Biochemist: The target is a DUF6017 domain-containing protein from Eubacteriales, possibly just one domain of it. What is the site like?

Structural biologist: It is mostly helical, with acidic side chains and lysines around a hydrophobic patch. All structures and outcomes here are computed predictions, not assay results.

Biochemist: The target sequence is: MEAYRQVIKENIEYDILSVKLKSDISMLDEIVDLLTETVCTGKSSLVIAGDTYPAAVVKSKLLKLNSEHIEYVIDCMHANTTDIRNIKKYLLAALFNAPSTIDSYYTSKVNHDMYGGNYE

The starting nanobody, numbered sequentially rather than by an antibody scheme, is: QVQLQESGGGLVQAGGSLRLSCAASGNTSGIRYIGWYRQAPGKEREFVAAISRDGDGYYADSVKGRFTISRDNAKNTVYLQMNSLKPEDTAVYYCASSRREYWGQGTQVTVSS

Predicted starting complex, target first:
């Protein structure tokens, strides 16, 4: 568990984020804990946002998260602060989908002229 | 690929000052941060300071107020101005890119009492 925690901290650049996002340090630390616990799961599959995934797929995606993904998720959490009892579920879904959400936004913007209709 | 080259280390008395340089070469367009880490003998490597592409500096608590990080984009070089040096600042100082993907060879800083 501790070895994966250090890998995750390196991947997301925790040393920099902990200084840059000092006002959100408790949320940053919750994210690190959640990522570490999820990556170290003993389960063969996990449910994320209502869908079931092999644990290996979830682990692979979470280990690819970088500092930009974490900042994005924290920004999203600030927009939705009304129910703390759902925070772990919401955070995990947001983290799991962050690379798709960010990349999809920029891909849609770049590829809008090419995908914008049904030109196939 | 990026190459990082540190310079400016040496021996200095406590209370003194030293300026480290990190020259970056190669394609730096994907690097969000360049920073400094240090490792004393028998200790784990620790974060010292980092600077963003936009010039915003971030510092570990142990050096805040004493160290200043800056960059010269024309020279593709990052500087660490170290003031009010203490014996506990003695370490090998490494320059590293974001996500620690690229590292320099290290430069020794020794602060004598």
């Amino acid at each position: 568990m501790e070895a994966y925690r250090q890998v995750i901290k390196e991947n997301i650049e925790y040393d920099i984020l902990s200084v840059k996002l000092k006002s959100d340090i408790s949320m940053l630390d919750e994210i690190v804990d959640l990522l570490t616990e999820t990556v170290c799961t003993g389960k063969s599959s996990l449910v994320i946002a209502g869908d079931t995934y092999p644990a290996a797929v979830v682990k692979s995606k979470l280990l690819k998260l970088n500092s930009e993904h974490i900042e994005y998720v924290i920004d999203c959490m600030h927009a939705n602060t009304t129910d703390i009892r759902n925070i772990k579920k919401y955070l995990l879904a947001a983290l799991f989908n962050a690379p798709s959400t960010i990349d999809s936004y920029y891909t849609s913007k770049v590829n809008h002229d090419m995908y914008g209709g049904n030109y196939e | 690929q990026v190459q990082l080259q540190e310079s400016g280390g040496g021996l200095v008395q406590a209370g003194g000052s030293l300026r480290l340089s990190c020259a970056a070469s190669g394609n730096t367009s994907g690097i969000r941060y360049i920073g400094w880490y240090r490792q004393a003998p028998g200790k784990e490597r620790e974060f010292v300071a980092a600077i963003s592409r936009d010039g915003d500096g971030y510092y570990a608590d142990s050096v805040k107020g004493r160290f200043t990080i800056s960059r010269d984009n024309a020279k593709n070089t990052v500087y660490l101005q170290m003031n009010s040096l203490k014996p506990e600042d003695t370490a090998v100082y490494y320059c590293a890119s974001s996500r620690r993907e690229y590292w320099g060879q290290g430069t020794q800083v020794t602060v004598s009492s």

What does a design with isoleucine in place of the binder's Arg32 do?

Structural biologist: Predicted affinity rises, making it the current lead. In CDR1, Arg32 hydrogen-bonds to the target's Ser67, pairs with Glu71 and rests against Glu68. Isoleucine keeps only the Glu68 contact, while the binder's Arg53 gains a salt bridge there. A compact side chain may let that pair form.

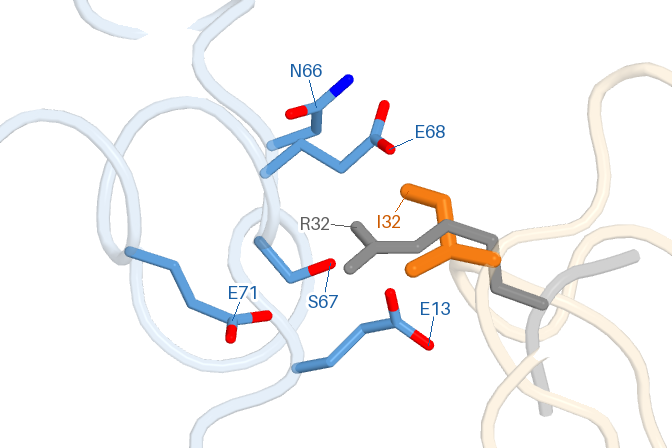
Isoleucine (orange) in place of Arg32 (gray), with target residues in blue, including Ser67, Glu68 and Glu71. In every panel, a dashed line is a polar contact in that particular model; the text counts only contacts that most of the models share.

Biochemist: What about isoleucine in place of Arg53, with asparagine in place of Tyr58?

Structural biologist: That scores far below the current lead. These CDR2 replacements remove the charge that pairs with the target's Glu68 and the ring that lies against its Lys20. No reliable pose emerges, and the two effects can't be separated.

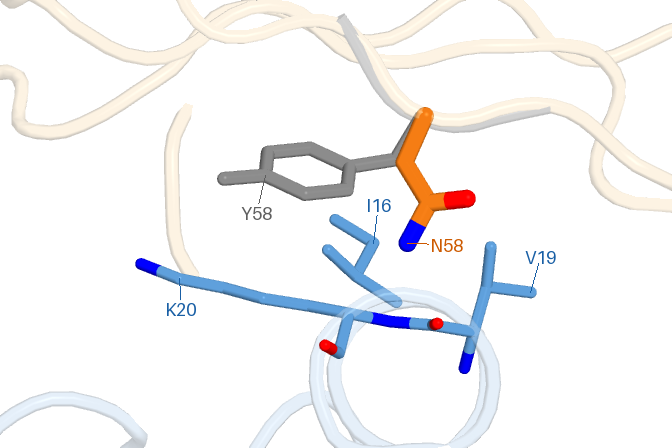
Asparagine in place of Tyr58, laid onto the earlier pose, near the target's Ile16, Val19 and Lys20.

Biochemist: And tyrosine in place of Ile32?

Structural biologist: Predicted affinity falls. Isoleucine sits against the target's Glu68, whereas the tyrosine design has no dependable pose. The ring may be too bulky here, so Ile32 stays.

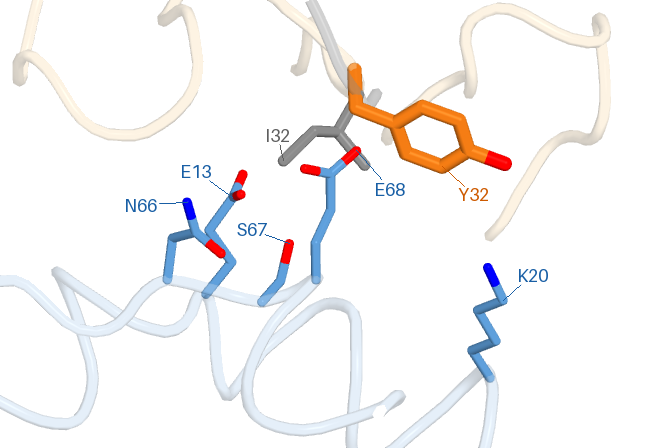
Tyrosine in place of Ile32, near the target's Asn66, Ser67 and Glu68.

Biochemist: How does histidine in place of Tyr33 fare, together with aspartate in place of Ser52?

Structural biologist: The pair scores above the current lead and is carried forward. Tyr33 lies against the target's Ile16 and Lys20 and hydrogen-bonds to Lys20 and Glu71. Histidine, which can donate and accept hydrogen bonds, keeps Ile16 and bonds to Glu13 and Lys20. Ser52 has no lasting contact, but aspartate forms a salt bridge with Lys20. Either replacement could supply the gain.

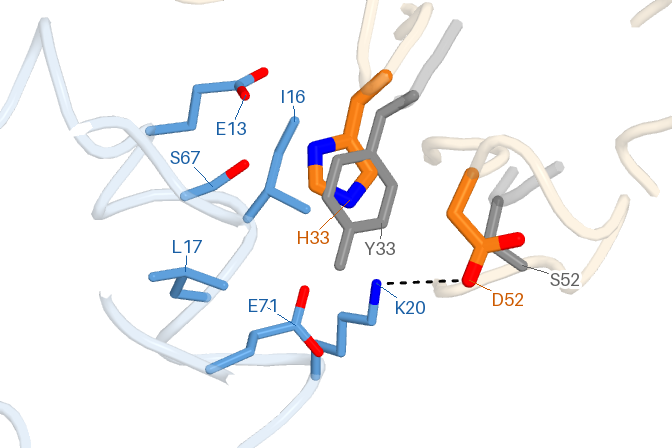
Histidine in place of Tyr33 and aspartate in place of Ser52, near the target's Glu13, Ile16 and Lys20.

Biochemist: Suppose we put phenylalanine in place of Tyr59 and glycine in place of Ser98.

Structural biologist: Predicted affinity rises again, and both stay. Either ring at CDR2 position 59 only brushes the target's Val19. In CDR3, serine grazes the target's Glu13, and glycine grazes Glu13, Asp15 and Ile16. The binder's Arg99 now hydrogen-bonds to Asn11 and leans on Glu13. Glycine may let the loop settle closer, though this design doesn't isolate it.

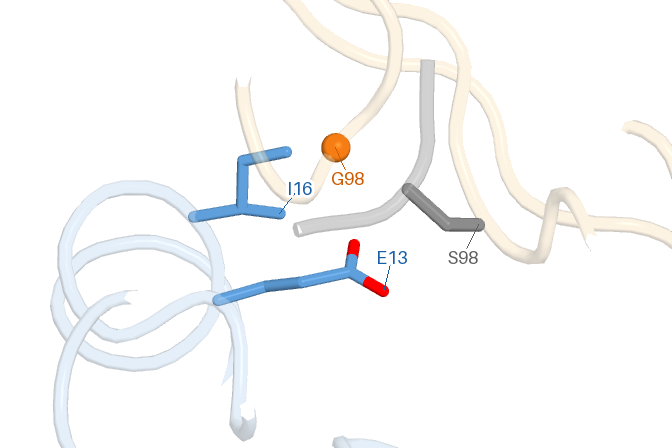
Glycine in place of Ser98, beside the target's Glu13 and Ile16.

Biochemist: What happens with lysine in place of Arg100?

Structural biologist: It scores higher and becomes the current lead. At this CDR3 position, arginine forms salt bridges with the target's Glu10 and Asp15, while lysine keeps only the one to Asp15. The contacts alone don't explain the gain.

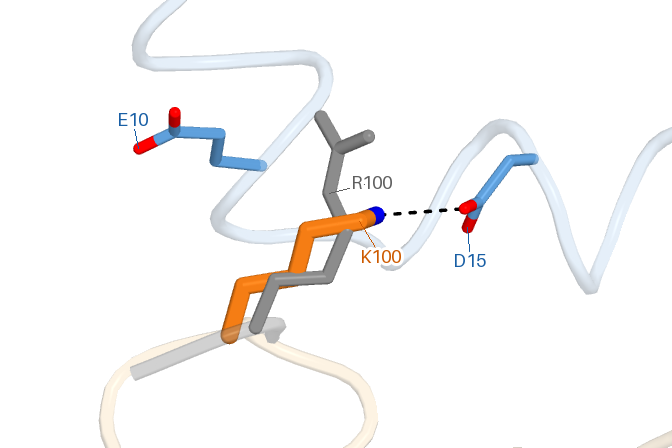
Lysine in place of Arg100, with the target's Glu10 and Asp15.

Biochemist: And threonine in place of Lys100?

Structural biologist: Predicted affinity falls, so lysine stays. Threonine hydrogen-bonds to the target's Glu10 but gives up the Asp15 salt bridge, and the binder's framework Tyr37 loses its hydrogen bond to Asp15. A short, neutral side chain seems a poor substitute beside that carboxylate.

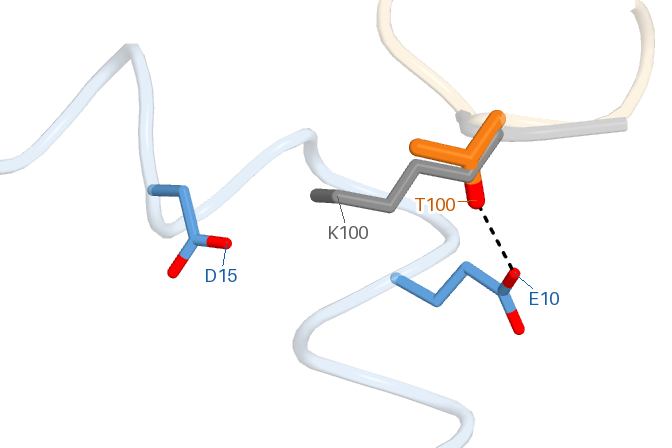
Threonine in place of Lys100, with the target's Glu10 and Asp15.

Biochemist: How about tyrosine in place of Arg53?

Structural biologist: This design scores below the current lead. The salt bridge to the target's Glu68 goes, and tyrosine instead touches and hydrogen-bonds to its His112, outside the usual site. That suggests a shifted pose, with Arg53 normally helping to orient the binder.

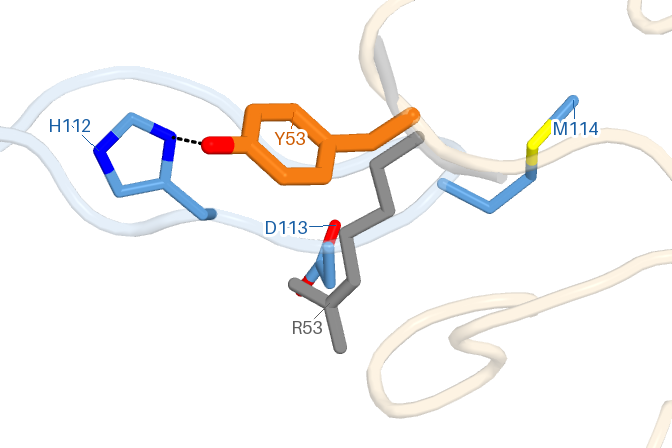
Tyrosine in place of Arg53, with the old binder laid onto the new pose, near the target's His112, Asp113 and Met114.

Biochemist: What does methionine in place of Gly98 give?

Structural biologist: A large fall in predicted affinity. Glycine lies just within reach of the target's Glu13 and Ile16, yet the longer methionine finds no stable contact. I infer that the loop can't accommodate it without rearranging.

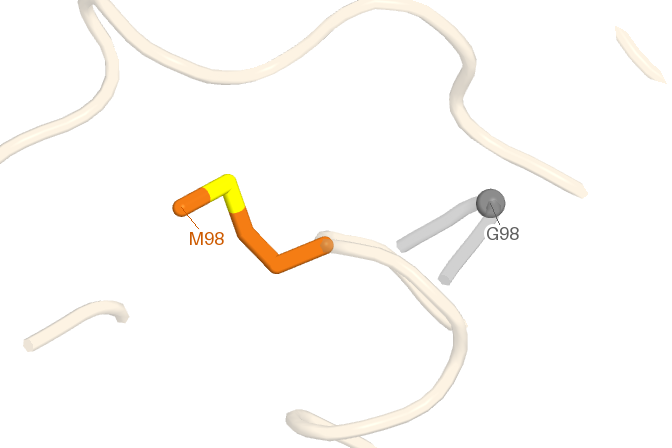
Methionine in place of Gly98, with the old binder laid onto the new pose and no target residue close enough to draw.

Biochemist: Take asparagine in place of Asp52, with arginine in place of Lys100.

Structural biologist: Together they score below the current lead. Neutral asparagine only skims the target's Lys20, where aspartate has a salt bridge. Arginine still pairs with Asp15, but the binder's Tyr37 loses its hydrogen bond there. Arginine already trails lysine in the direct comparison, so the lost charge at 52 needn't be the cause.

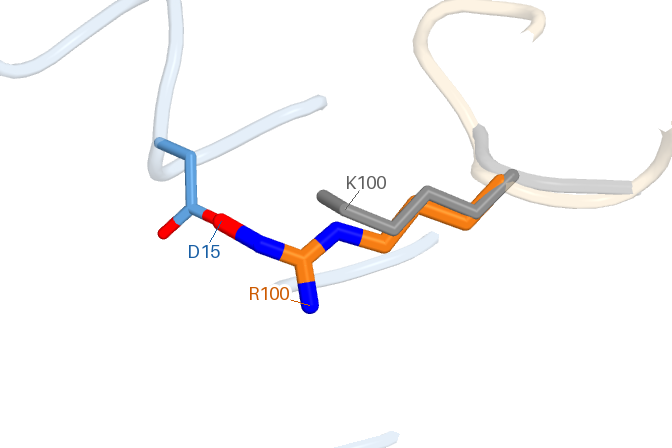
Arginine in place of Lys100, beside the target's Asp15.

Biochemist: And asparagine in place of Tyr58, with phenylalanine in place of Gly98?

Structural biologist: Predicted affinity falls steeply. Asparagine still touches the target's Lys20, as tyrosine does, and phenylalanine presses on Glu13, which glycine merely grazes. Bulk at 98 is a plausible cause, given methionine, but losing the ring at 58 may contribute.

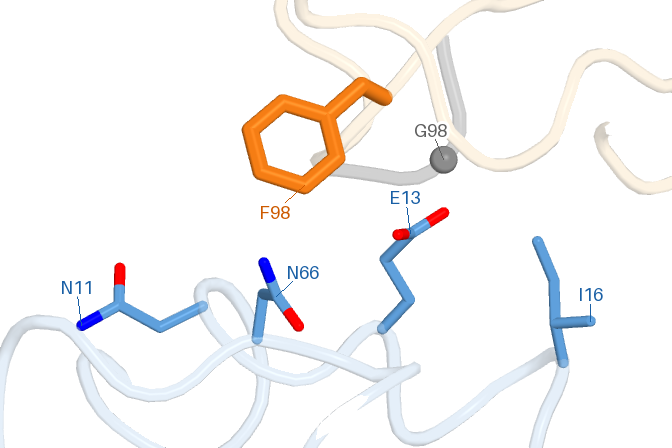
Phenylalanine in place of Gly98, near the target's Asn11, Glu13 and Ile16.

Biochemist: What of phenylalanine in place of His33, plus asparagine in place of Asp52?

Structural biologist: That design scores far below the current lead. Phenylalanine keeps the contact with the target's Ile16 but can't make histidine's hydrogen bonds to Glu13 and Lys20. Asparagine again drops the Lys20 salt bridge. Stripping that lysine of polar partners probably costs a lot, though neither replacement is isolated.

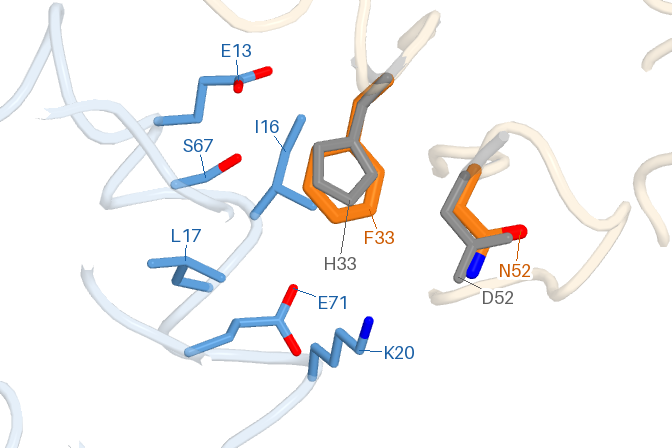
Phenylalanine in place of His33 and asparagine in place of Asp52, near the target's Glu13, Ile16 and Lys20.

Biochemist: How does lysine in place of Tyr58 compare?

Structural biologist: It scores lower. Both side chains lie against the target's Lys20, so the contacts don't distinguish them. Presumably a flat ring supports that lysine's hydrocarbon stem better than a flexible chain of like charge.

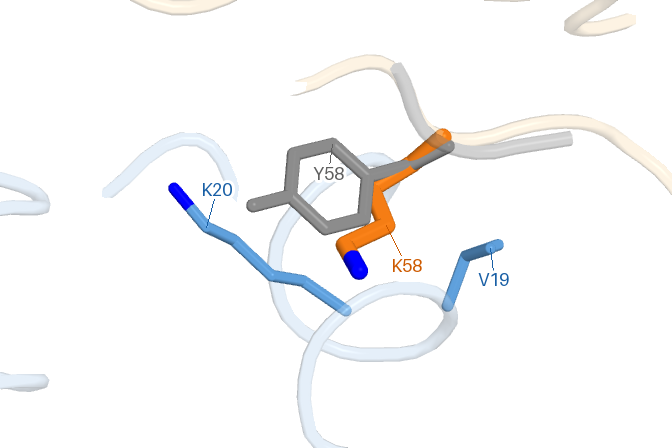
Lysine in place of Tyr58, beside the target's Val19 and Lys20.

Biochemist: And asparagine in place of Arg99?

Structural biologist: Predicted affinity is about unchanged, and the current lead stands. Arginine hydrogen-bonds to the target's Asn11 and rests on Asn11 and Glu13, while asparagine only brushes those residues and Glu10. Arginine's contacts apparently add little overall.

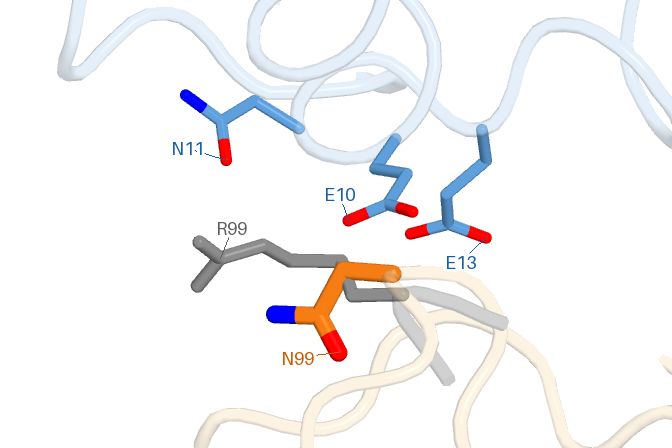
Asparagine in place of Arg99, near the target's Glu10, Asn11 and Glu13.

Biochemist: What follows from tyrosine in place of Asp52 and glycine in place of Arg99?

Structural biologist: Predicted affinity falls sharply. Tyrosine trades the salt bridge for packing against the target's Ile16 and Lys20, and the binder's His33 loses its hold on both. Glycine gives up Asn11 and makes a backbone hydrogen bond to Glu13. Since position 99 tolerates asparagine, I suspect tyrosine displaces His33, but glycine could also unsettle CDR3.

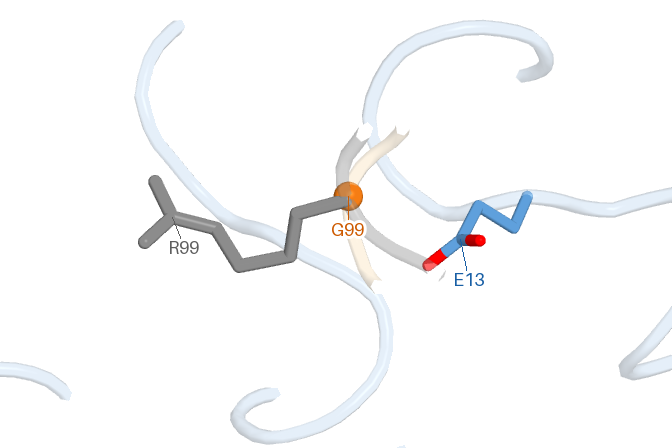
Glycine in place of Arg99, with the old binder laid onto the new pose, beside the target's Glu13.

Biochemist: What about tyrosine in place of Gly98?

Structural biologist: It scores far below the current lead. Tyrosine only grazes the target's Glu13 and loses glycine's light touch on Ile16, while the binder's Arg99 lets go of Asn11 and Glu13. As with methionine and phenylalanine, the loop seems to lack room.

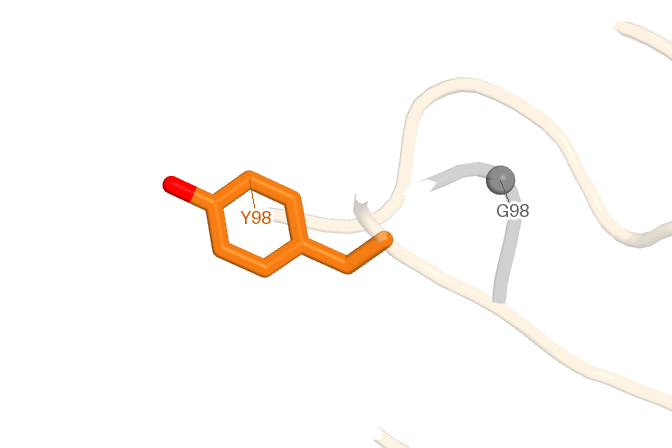
Tyrosine in place of Gly98, with the old binder laid onto the new pose and no target residue near enough to show.

Biochemist: And leucine in place of Ile32, with threonine in place of Lys100?

Structural biologist: Predicted affinity falls. Leucine touches the target's Asn66 and Glu68 just as isoleucine does, although the binder's Arg53 loses its salt bridge. Threonine hardly reaches Glu10, and Asp15 again loses its bonds to binder positions 100 and 37. Threonine alone already scores lower, so leucine's effect is unclear.

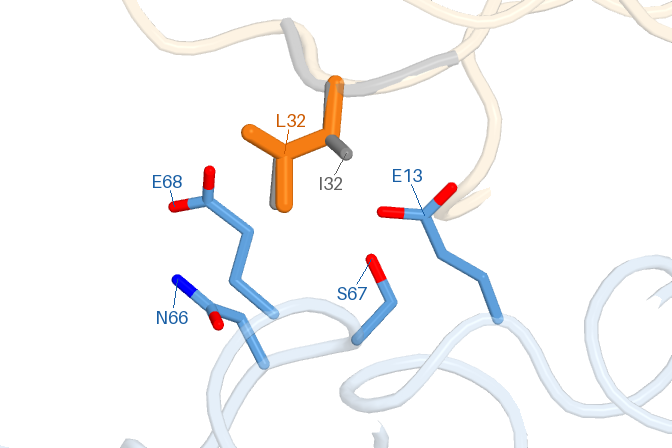
Leucine in place of Ile32, near the target's Asn66, Ser67 and Glu68.

Biochemist: Which design is best overall?

Structural biologist: The one carrying Ile32, His33, Asp52, Phe59, Gly98 and Lys100. It scores far above the start, with a confidently predicted interface. Its sequence is: QVQLQESGGGLVQAGGSLRLSCAASGNTSGIIHIGWYRQAPGKEREFVAAIDRDGDGYFADSVKGRFTISRDNAKNTVYLQMNSLKPEDTAVYYCASGRKEYWGQGTQVTVSS

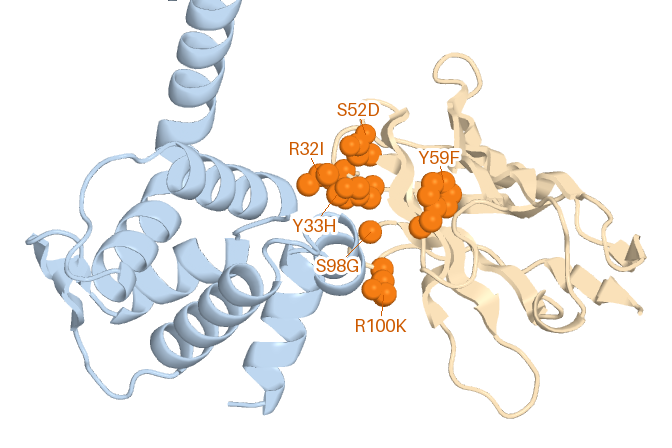
The final complex, with the target pale blue, the binder pale orange and side chains that differ from the start as orange spheres.

Biochemist: So what does this target want from a binder?

Structural biologist: The predictions favor polar partners around a hydrophobic core. The binder's Phe47 covers the target's Ile16 and Val19, with Ala50 also against Ile16. The target's Lys20 is best met by histidine at 33, aspartate at 52 and tyrosine at 58, though the first two are only ever changed alongside another residue. Lys100 and Tyr37 engage the target's Asp15, Arg53 pairs with its Glu68, and framework Asp61 pairs with its Lys22.

They also favor compact isoleucine at binder position 32 and glycine at 98, while 99 accepts arginine or asparagine. Above all, they argue against bulk at 98, and also against tyrosine at 32, lysine at 58, losing the positive charge at 53 or 100, and leaving the target's Lys20 without polar partners.